# Design review: a minibinder against the SecB chaperone

The target is the SecB chaperone from Micromonosporaceae: MKVPDDIDLYAAQQAAARVAARAEIRDVRLFGSSVELDHFPTTGSRLKWSLDTDVAVEREEDDSAFILRSRYSLVVAEATEVLPDTDDAGAETDDGDDEGSIADISFEFAALFHLEMRDGDDPVNDAELQAFAFTTGQFALYPFAREYVYDVTGRLGLPPLTVGVLQLPVRRDS

The starting design is a 79-residue minibinder: SRQELKRTLRNLADEMEEAVKEAKAVNPKLAKRLKDLKDTAEEAADSDDTEEELRKKIARIESQFVIFKAYLAFYIANH

This is the structural model for those sequences.
């Protein structure tokens, strides 16, 4: 799920930096998945998709570890020949949820991180972990989500969807 | 295809080599970690792994690389 729109990405990255400097992924696993195909695809239709992500962090009792959970909700729909213009301007043409939805794919990955603390380091606090989760950790899990989506959409007989390089809507200058 | 996945691994290794060069100037320990990850990607690209195994290795390698890139960007901005 989107962070409620605080546009101060720079401050979040600064808060996250202590975590990023010390964090190492130890293990990543799929913790749950639900896959539904609603009907047979129309031959020749274009597919469009939307992916929502919700991220949470849990501190382990051992302060040297934490768990990042990233839940994904992918909706695949058949497009109705609406070119081109769908950016923000297309928001008014949103017919709600009935856009020819064909598949719903929900899944969760969890990553166990180890923190390598140095002598003299203050402990990492919860705000720093949250900042890391939003600025870095969720993107570190995207390769696992991308691989899973490719696999699952292929099994459904849809063109394999590749979640490309994530374009952050919050980046202002690049 | 296995060929496409191996090309992906080699492209990742090339990107990591550029990151190693940047990191050497500011943080030699991070440069070594990046080089080790690059070597892992090259080993996977030369392996007998199946297509499924390669996809999973790519995910692991990319995941760690995202974290290393974030740290490198922070370190450069502050030094």
């Amino acid at each position: 799920m989107k962070v409620p729109d605080d546009i101060d990405l720079y401050a979040a990255q600064q808060a996250a930096a202590r975590v990023a400097a010390r964090a190492e992924i130890r293990d990543v696993r799929l913790f749950g998945s639900s896959v539904e195909l609603d009907h047979f695809p129309t031959t020749g239709s274009r597919l469009k998709w939307s992916l929502d992500t919700d991220v949470a962090v849990e501190r382990e009792e051992d302060d040297s570890a934490f768990i990042l959970r990233s839940r994904y909700s992918l909706v695949v729909a058949e497009a109705t020949e609406v070119l081109p213009d769908t950016d923000d301007a297309g928001a008014e043409t949103d017919d709600g949820d009935d856009e020819g939805s064909i598949a719903d794919i929900s899944f969760e990955f969890a990553a166990l991180f180890h923190l390598e603390m140095r002598d003299g380091d203050d402990p990492v606090n919860d705000a720093e972990l949250q900042a890391f989760a939003f600025t870095t950790g969720q993107f570190a899990l995207y390769p696992f989500a991308r691989e899973y989506v490719y696999d699952v959409t292929g099994r459904l007989g849809l063109p394999p969807l590749t979640v490309g390089v994530l374009q952050l809507p919050v980046r202002r200058d690049s | 295809s296995r060929q496409e996945l191996k090309r992906t691994l080699r492209n990742l290794a090339d990107e990591m080599e550029e990151a190693v060069k940047e990191a050497k100037a500011v943080n030699p320990k991070l440069a070594k970690r990046l080089k080790d990850l690059k070597d892992t990607a090259e080993e996977a690209a030369d392996s007998d792994d199946t297509e499924e195994e390669l996809r999973k290795k790519i995910a692991r390698i990319e995941s760690q690389f995202v974290i290393f890139k974030a740290y490198l960007a922070f370190y450069i901005a502050n030094h």

All structures and effects on binding are computed rather than measured, and reflect how a structure prediction model judges the interface.

## 1. Arg33→Lys and Ile67→Ala

The first mutant combines Arg33→Lys in the binder's second helix with Ile67→Ala in its third, and is predicted to bind far worse than the starting design. Originally, Arg33 forms a salt bridge with target Glu24, and Ile67 rests against target Ile25, Phe113 and Ala140. The mutant cannot be placed reliably on the target. Alanine may leave that nonpolar patch underfilled, although the two replacements are not tested separately.

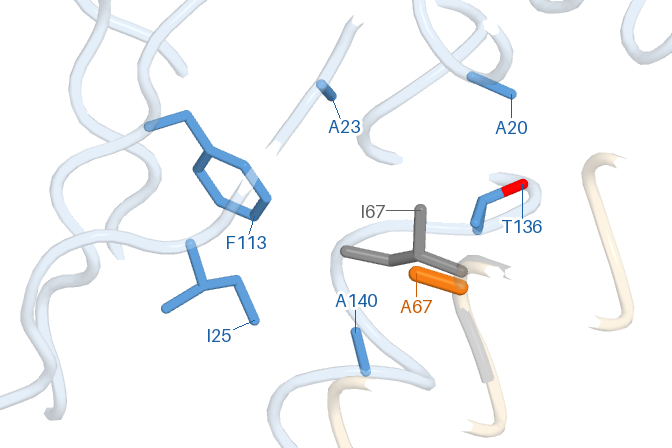
Ile67→Ala, laid onto the earlier design's pose, with the old side chain gray, the new one orange, and target residues including Ile25, Phe113 and Ala140 blue. In every panel, a dashed line is a polar contact in that particular model; the discussion ignores those that don't recur across predictions.

## 2. Val66→Ser

Val66→Ser, in the third helix, is expected to give a weaker binder. Valine lies against target Phe139 and Ala140, whereas the serine mutant has no dependable modelled position. Serine is smaller and more polar, so it probably fails to cover the phenyl ring as a branched side chain can. Val66 stays.

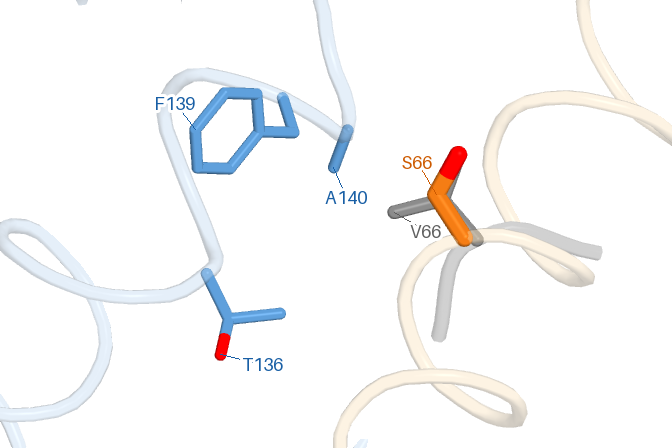
Val66→Ser beside target Thr136, Phe139 and Ala140.

## 3. Ala59→Tyr and Ser63→Leu

With Ala59→Tyr and Ser63→Leu, a turn apart on the third helix, the design is predicted to bind much worse. Ala59 sits against target Pro143 and Phe144, while Ser63 touches the same phenylalanine and hydrogen-bonds to the backbone of target Ala140. The mutant's placement is uncertain. Both replacements add bulk where the helices approach closely, so crowding by either or both is plausible.

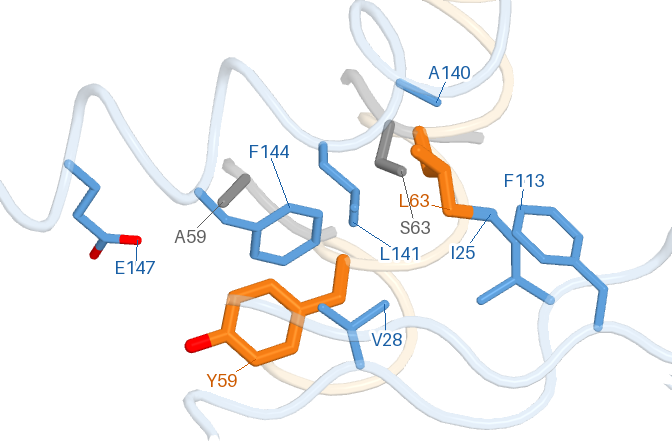
Ala59→Tyr and Ser63→Leu among target residues including Ala140, Leu141, Phe144 and Glu147.

## 4. Ile67→Thr

Ile67→Thr alone is expected to make a far weaker binder. No trustworthy arrangement emerges to succeed isoleucine's contacts with target Ile25, Phe113 and Ala140. Threonine keeps the branch near the backbone but is shorter and carries a hydroxyl, so it may lack the reach to fill this site. The starting design remains the running best.

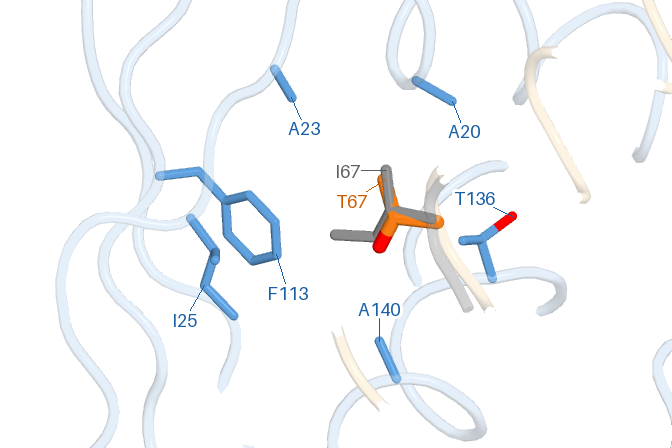
Ile67→Thr with target Ile25, Phe113, Ala140 and their neighbors.

## 5. Glu52→Arg

The charge reversal Glu52→Arg, near the start of the third helix, is predicted to bind better. Glutamate has no lasting target contact, but arginine forms a salt bridge with target Asp151, which likely explains the gain in this setting. Elsewhere, binder Ile67 picks up target Phe132, and binder Ala70 loses touch with target Thr136. This mutant becomes the running best.

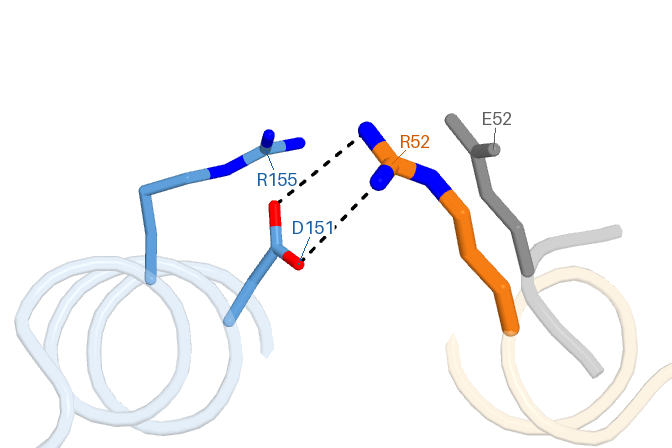
Glu52→Arg near target Asp151 and Arg155.

## 6. Ile67→Tyr

A mutant carrying Ile67→Tyr is predicted to bind far worse than the new running best. Isoleucine here nestles among target Ala20, Ile25, Phe113, Phe132 and Ala140; with tyrosine, the complex cannot be modelled with confidence. The rigid ring is probably too large for the space. Together with the threonine result, this suggests a limited range of acceptable sizes, and Ile67 stays.

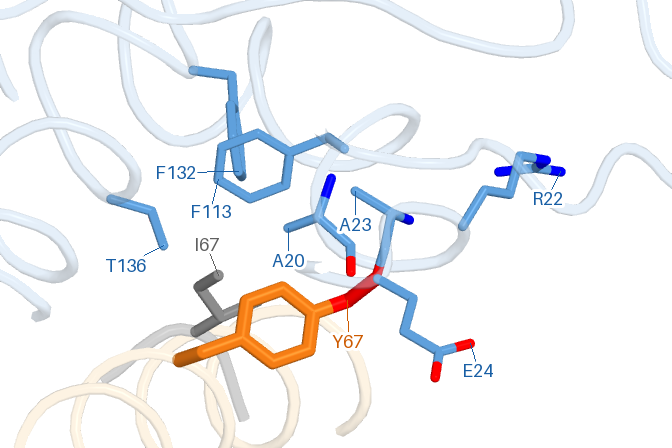
Ile67→Tyr amid target residues including Ala20, Ala23, Phe113 and Phe132.

## 7. Ala25→Lys and Phe74→Tyr

Pairing Ala25→Lys in the first helix with Phe74→Tyr in the third is expected to yield a stronger binder. Binder position 25 has no persistent target contact in either form. Phe74 lies against target Gln14 and Ala17, Tyr74 against target Gln13 and Ala17, and binder Ala70 regains target Thr136. A hydroxyl may suit this partly polar edge, while lysine could act indirectly, so neither can claim the gain alone. Both are carried forward.

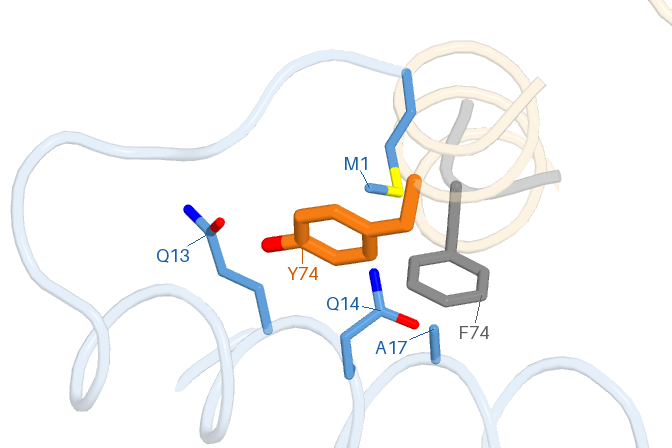
Phe74→Tyr alongside target Met1, Gln13, Gln14 and Ala17.

## 8. Ile58→Glu

After Ile58→Glu in the third helix, the design is predicted to bind worse. Isoleucine only grazes target Arg146, while glutamate makes a salt bridge with it, so the contacts do not explain the loss. Isoleucine may help hold the binder's own helices together, a job poorly suited to a charged side chain. The replacement is dropped.

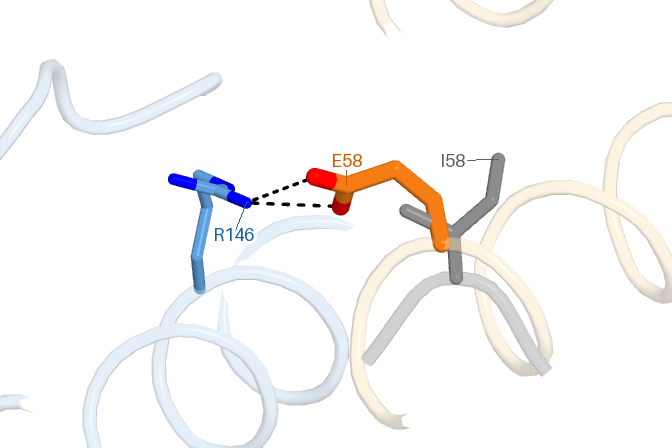
Ile58→Glu next to target Arg146.

## 9. Ser63→Phe

The Ser63→Phe mutant is expected to be a weaker binder. Phenylalanine spreads across target Ile25, Val28, Phe113, Ala140, Leu141 and Phe144, but gives up serine's hydrogen bond to the Ala140 backbone. Charged contacts also rearrange: among other changes, binder Arg33 gains a salt bridge with target Glu24, and binder Arg55 loses one with target Asp151. Broader nonpolar contact apparently does not make up for a small side chain that bonds to the backbone, and Ser63 is retained.

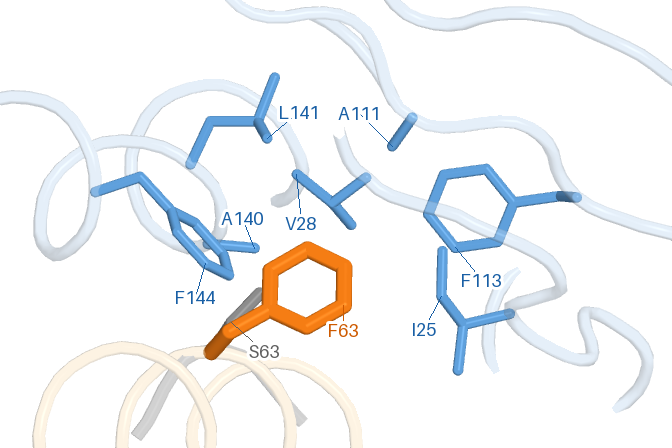
Ser63→Phe surrounded by target residues including Ile25, Val28, Phe113, Ala140 and Phe144.

## 10. Glu18→Tyr and Glu62→Met

Together, Glu18→Tyr in the first helix and Glu62→Met in the third are predicted to make the design bind much worse. Binder position 18 has no settled target partner before or after. Methionine preserves Glu62's contact with target Pro143 but cannot keep its salt bridge with target Arg146. The lost charge pair is the likeliest cause, though an indirect effect of Tyr18 cannot be excluded. Neither replacement is kept.

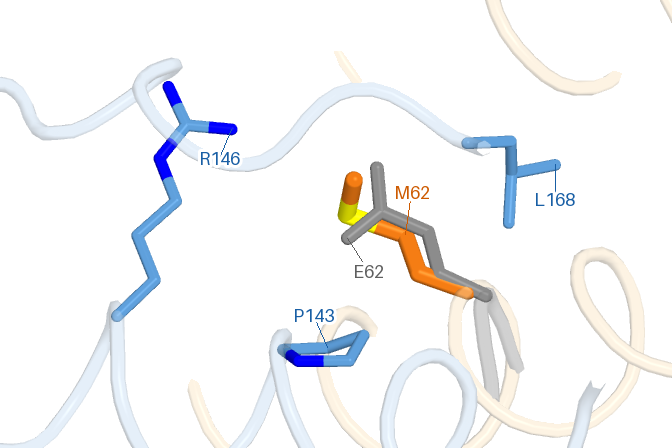
Glu62→Met with target Pro143, Arg146 and Leu168.

## 11. Tyr71→Lys

Tyr71→Lys, in the third helix, is predicted to bind far better. Tyrosine lies over target Ala17, Ala20 and Ala21. Lysine still touches Ala21, but also hydrogen-bonds to the backbone of target Ala20, Ala21 and Ala23 and forms a salt bridge with target Glu24. A target helix ends here, and lysine's positive tip probably caps its exposed carbonyl oxygens.

The binder also shifts on the target. Its Arg33 pairs with target Glu24, and its Glu51 and Arg55 hydrogen-bond to target Tyr150. Binder Arg55 leaves target Glu147, and binder Lys29 is no longer close to the like charge of target Arg118. This mutant is the new running best.

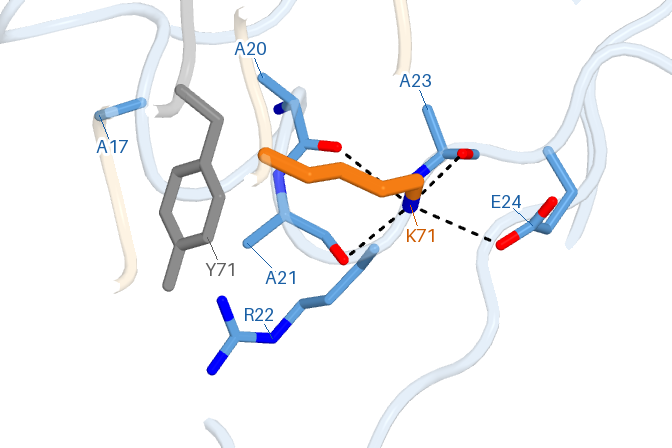
Tyr71→Lys beside target Ala17 and the stretch from Ala20 to Glu24.

## 12. Ile67→Gln and Tyr74→Ile

The mutant with Ile67→Gln and Tyr74→Ile is predicted to bind about as well as the running best. Ile67 touches target Phe113 and Ala140, while glutamine touches target Ile25 and Ala140. Ile74 keeps tyrosine's contacts with target Ala17 and Ala21 and adds Ala20. Binder Lys71 stops resting on Ala21, and binder Tyr75 loses its hydrogen bond to target Arg118. Flexible, medium-sized glutamine may fit position 67 despite its polarity, although Ile74 or the Lys71 anchor could mask a cost. The running best is unchanged.

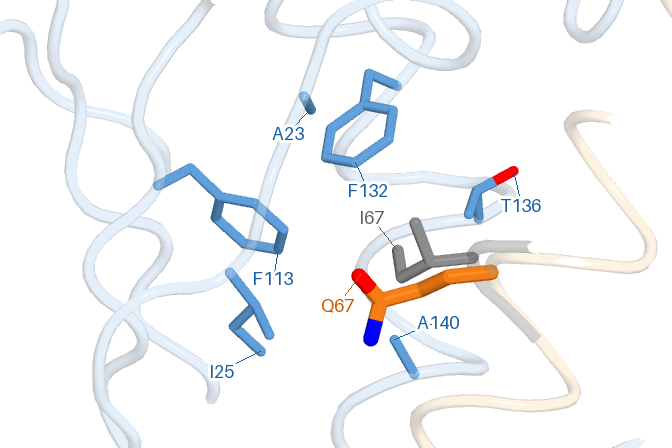
Ile67→Gln among target residues including Ile25, Phe113, Phe132 and Ala140.

## 13. Arg60→Thr

Arg60→Thr leaves predicted binding essentially unchanged. From the third helix, arginine leans on target Phe144, which the shorter threonine hardly reaches. That contact seems to contribute little, perhaps because binder Ala59 and Ser63 already meet the same ring. The running best keeps Arg60.

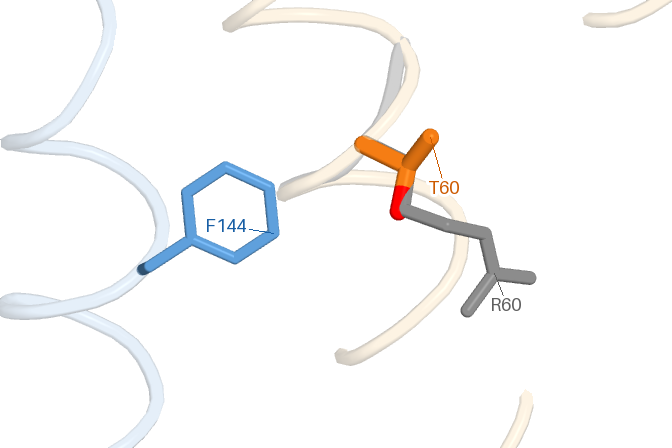
Arg60→Thr near target Phe144.

## 14. Arg52→Glu and Arg60→Ala

Combining the reversion Arg52→Glu with Arg60→Ala is expected to give a binder of similar strength. Position 52 loses its salt bridge with target Asp151, and Ala60 only brushes target Phe144. Binder Glu51 and Arg55 lose their hydrogen bonds to target Tyr150, while Arg55 regains a salt bridge with target Glu147. The earlier advantage of Arg52 thus appears to depend on context, and may matter less once Lys71 is present. The mutant is not carried forward.

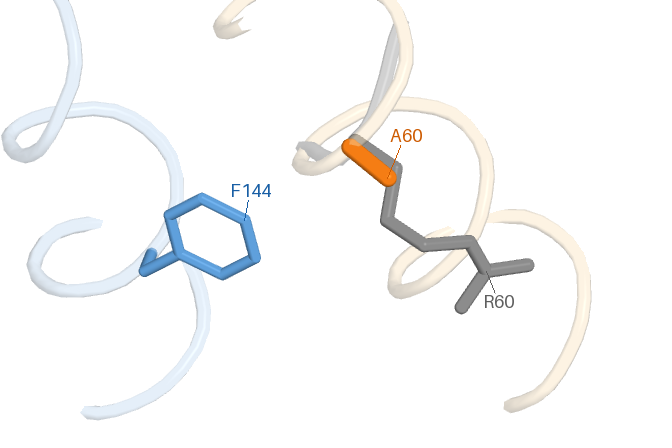
Arg60→Ala beside target Phe144.

## 15. Arg33→Lys and Val66→Thr

With Arg33→Lys and Val66→Thr, the design is predicted to bind about the same. Lysine maintains the salt bridge with target Glu24, and threonine covers target Phe139 and Ala140 as valine does. Binder Ile67 gains target Phe132, while binder Glu51 loses its bond to target Tyr150. Threonine shares valine's branched shape and serine does not, suggesting that shape matters more than strict hydrophobicity at position 66. The running best stands.

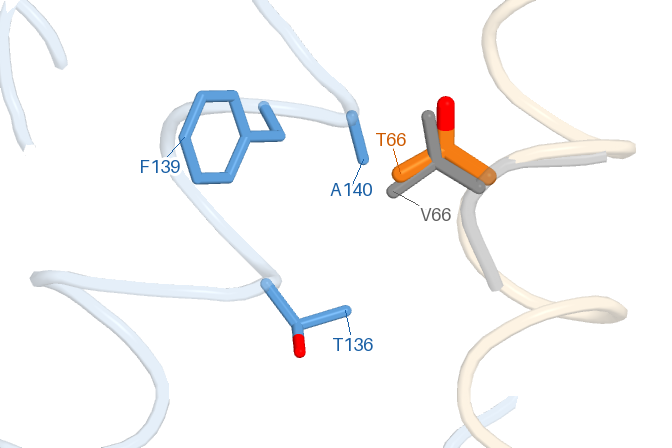
Val66→Thr with target Thr136, Phe139 and Ala140.

## 16. Arg52→Thr and Ile67→Tyr

A weaker binder is expected from Arg52→Thr with Ile67→Tyr. Threonine forfeits the salt bridge with target Asp151. Tyrosine leaves isoleucine's partners, target Phe113 and Ala140, to lie against target Ala23 and hydrogen-bond to the backbone there and at Glu24. Binder Glu51, Lys71 and Tyr75 also lose contacts. Given the sixth mutant, tyrosine is the more likely cause, though this pair does not isolate it. Both replacements are set aside.

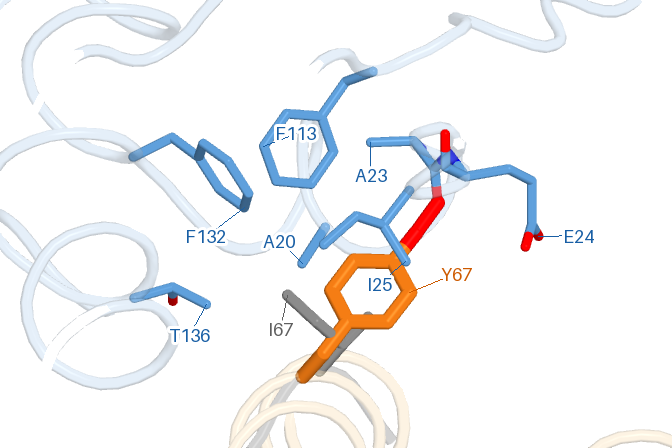
Ile67→Tyr near target residues including Ala23, Glu24, Ile25 and Phe113.

## 17. Ala59→Trp

The Ala59→Trp mutant is predicted to bind far worse. Tryptophan retains alanine's contacts with target Pro143 and Phe144 and extends to target Glu147. Binder Arg55 switches to Glu147, both it and binder Glu51 lose their bonds to target Tyr150, and binder Lys71 no longer rests on target Ala21. The bulky ring probably disturbs the close seating of the helices, as tyrosine here may do in the third mutant. Ala59 stays.

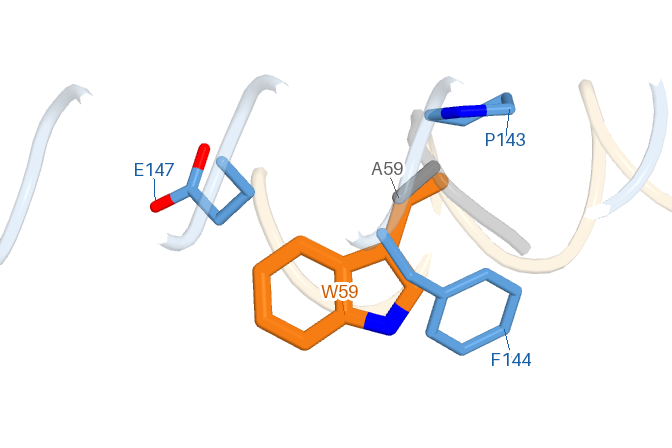
Ala59→Trp alongside target Pro143, Phe144 and Glu147.

## 18. Tyr75→Ala

Tyr75→Ala, near the end of the third helix, makes no appreciable difference to predicted binding. Tyrosine's hydrogen bond to target Arg118 disappears, alanine finds no regular partner, and binder Ala70 loses target Thr136. Arg118 lies in a loop, where a bond may be worth little if it is mobile and exposed to water. The running best keeps Tyr75.

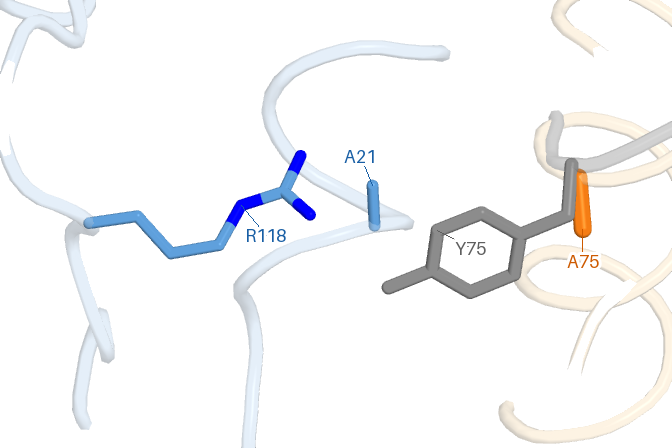
Tyr75→Ala with target Ala21 and Arg118.

## The best design and what the target wants

The best design overall is the eleventh mutant, which carries Ala25→Lys, Glu52→Arg, Tyr71→Lys and Phe74→Tyr. Its interface is modelled with confidence, and it is predicted to bind far better than the starting design.

Final sequence: SRQELKRTLRNLADEMEEAVKEAKKVNPKLAKRLKDLKDTAEEAADSDDTERELRKKIARIESQFVIFKAKLAYYIANH

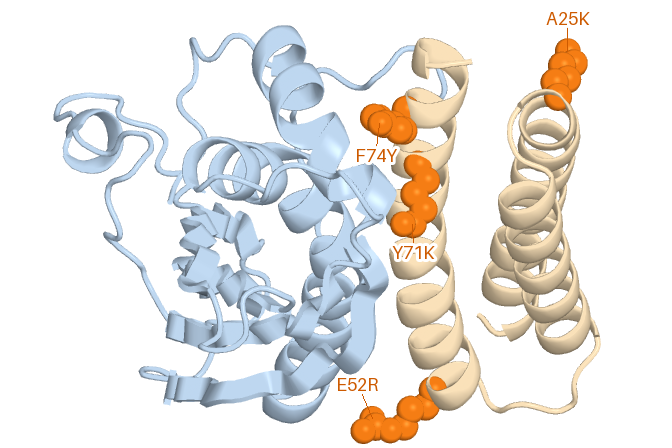
The whole final complex, with the target pale blue, the binder pale orange and the side chains that differ from the start as orange spheres.

The predictions favor an interface carried by the binder's third helix, with a closely fitted center and charged residues at its edges. The clearest gain comes from lysine at position 71, which meets the backbone at the end of a target helix and the nearby target Glu24. In the center, they favor small alanine at 59, hydrogen-bonding serine at 63, branched valine or threonine at 66, and a medium-sized residue at 67, where isoleucine is best supported.

Glutamate at binder position 62, opposite target Arg146, looks worth preserving, though the evidence comes from a paired replacement. Arginine at 52 helps in an earlier design but seems dispensable with Lys71 present. In that later setting, binder position 33 accepts lysine as well as arginine, and positions 60, 74 and 75 tolerate the replacements tried.

The predictions disfavor aromatic bulk at binder positions 59, 63 and 67, undersized side chains at 66 and 67, and glutamate at 58. Several of these add target contacts yet are expected to weaken binding, so preserving the close fit of the third helix appears to matter more than enlarging its footprint.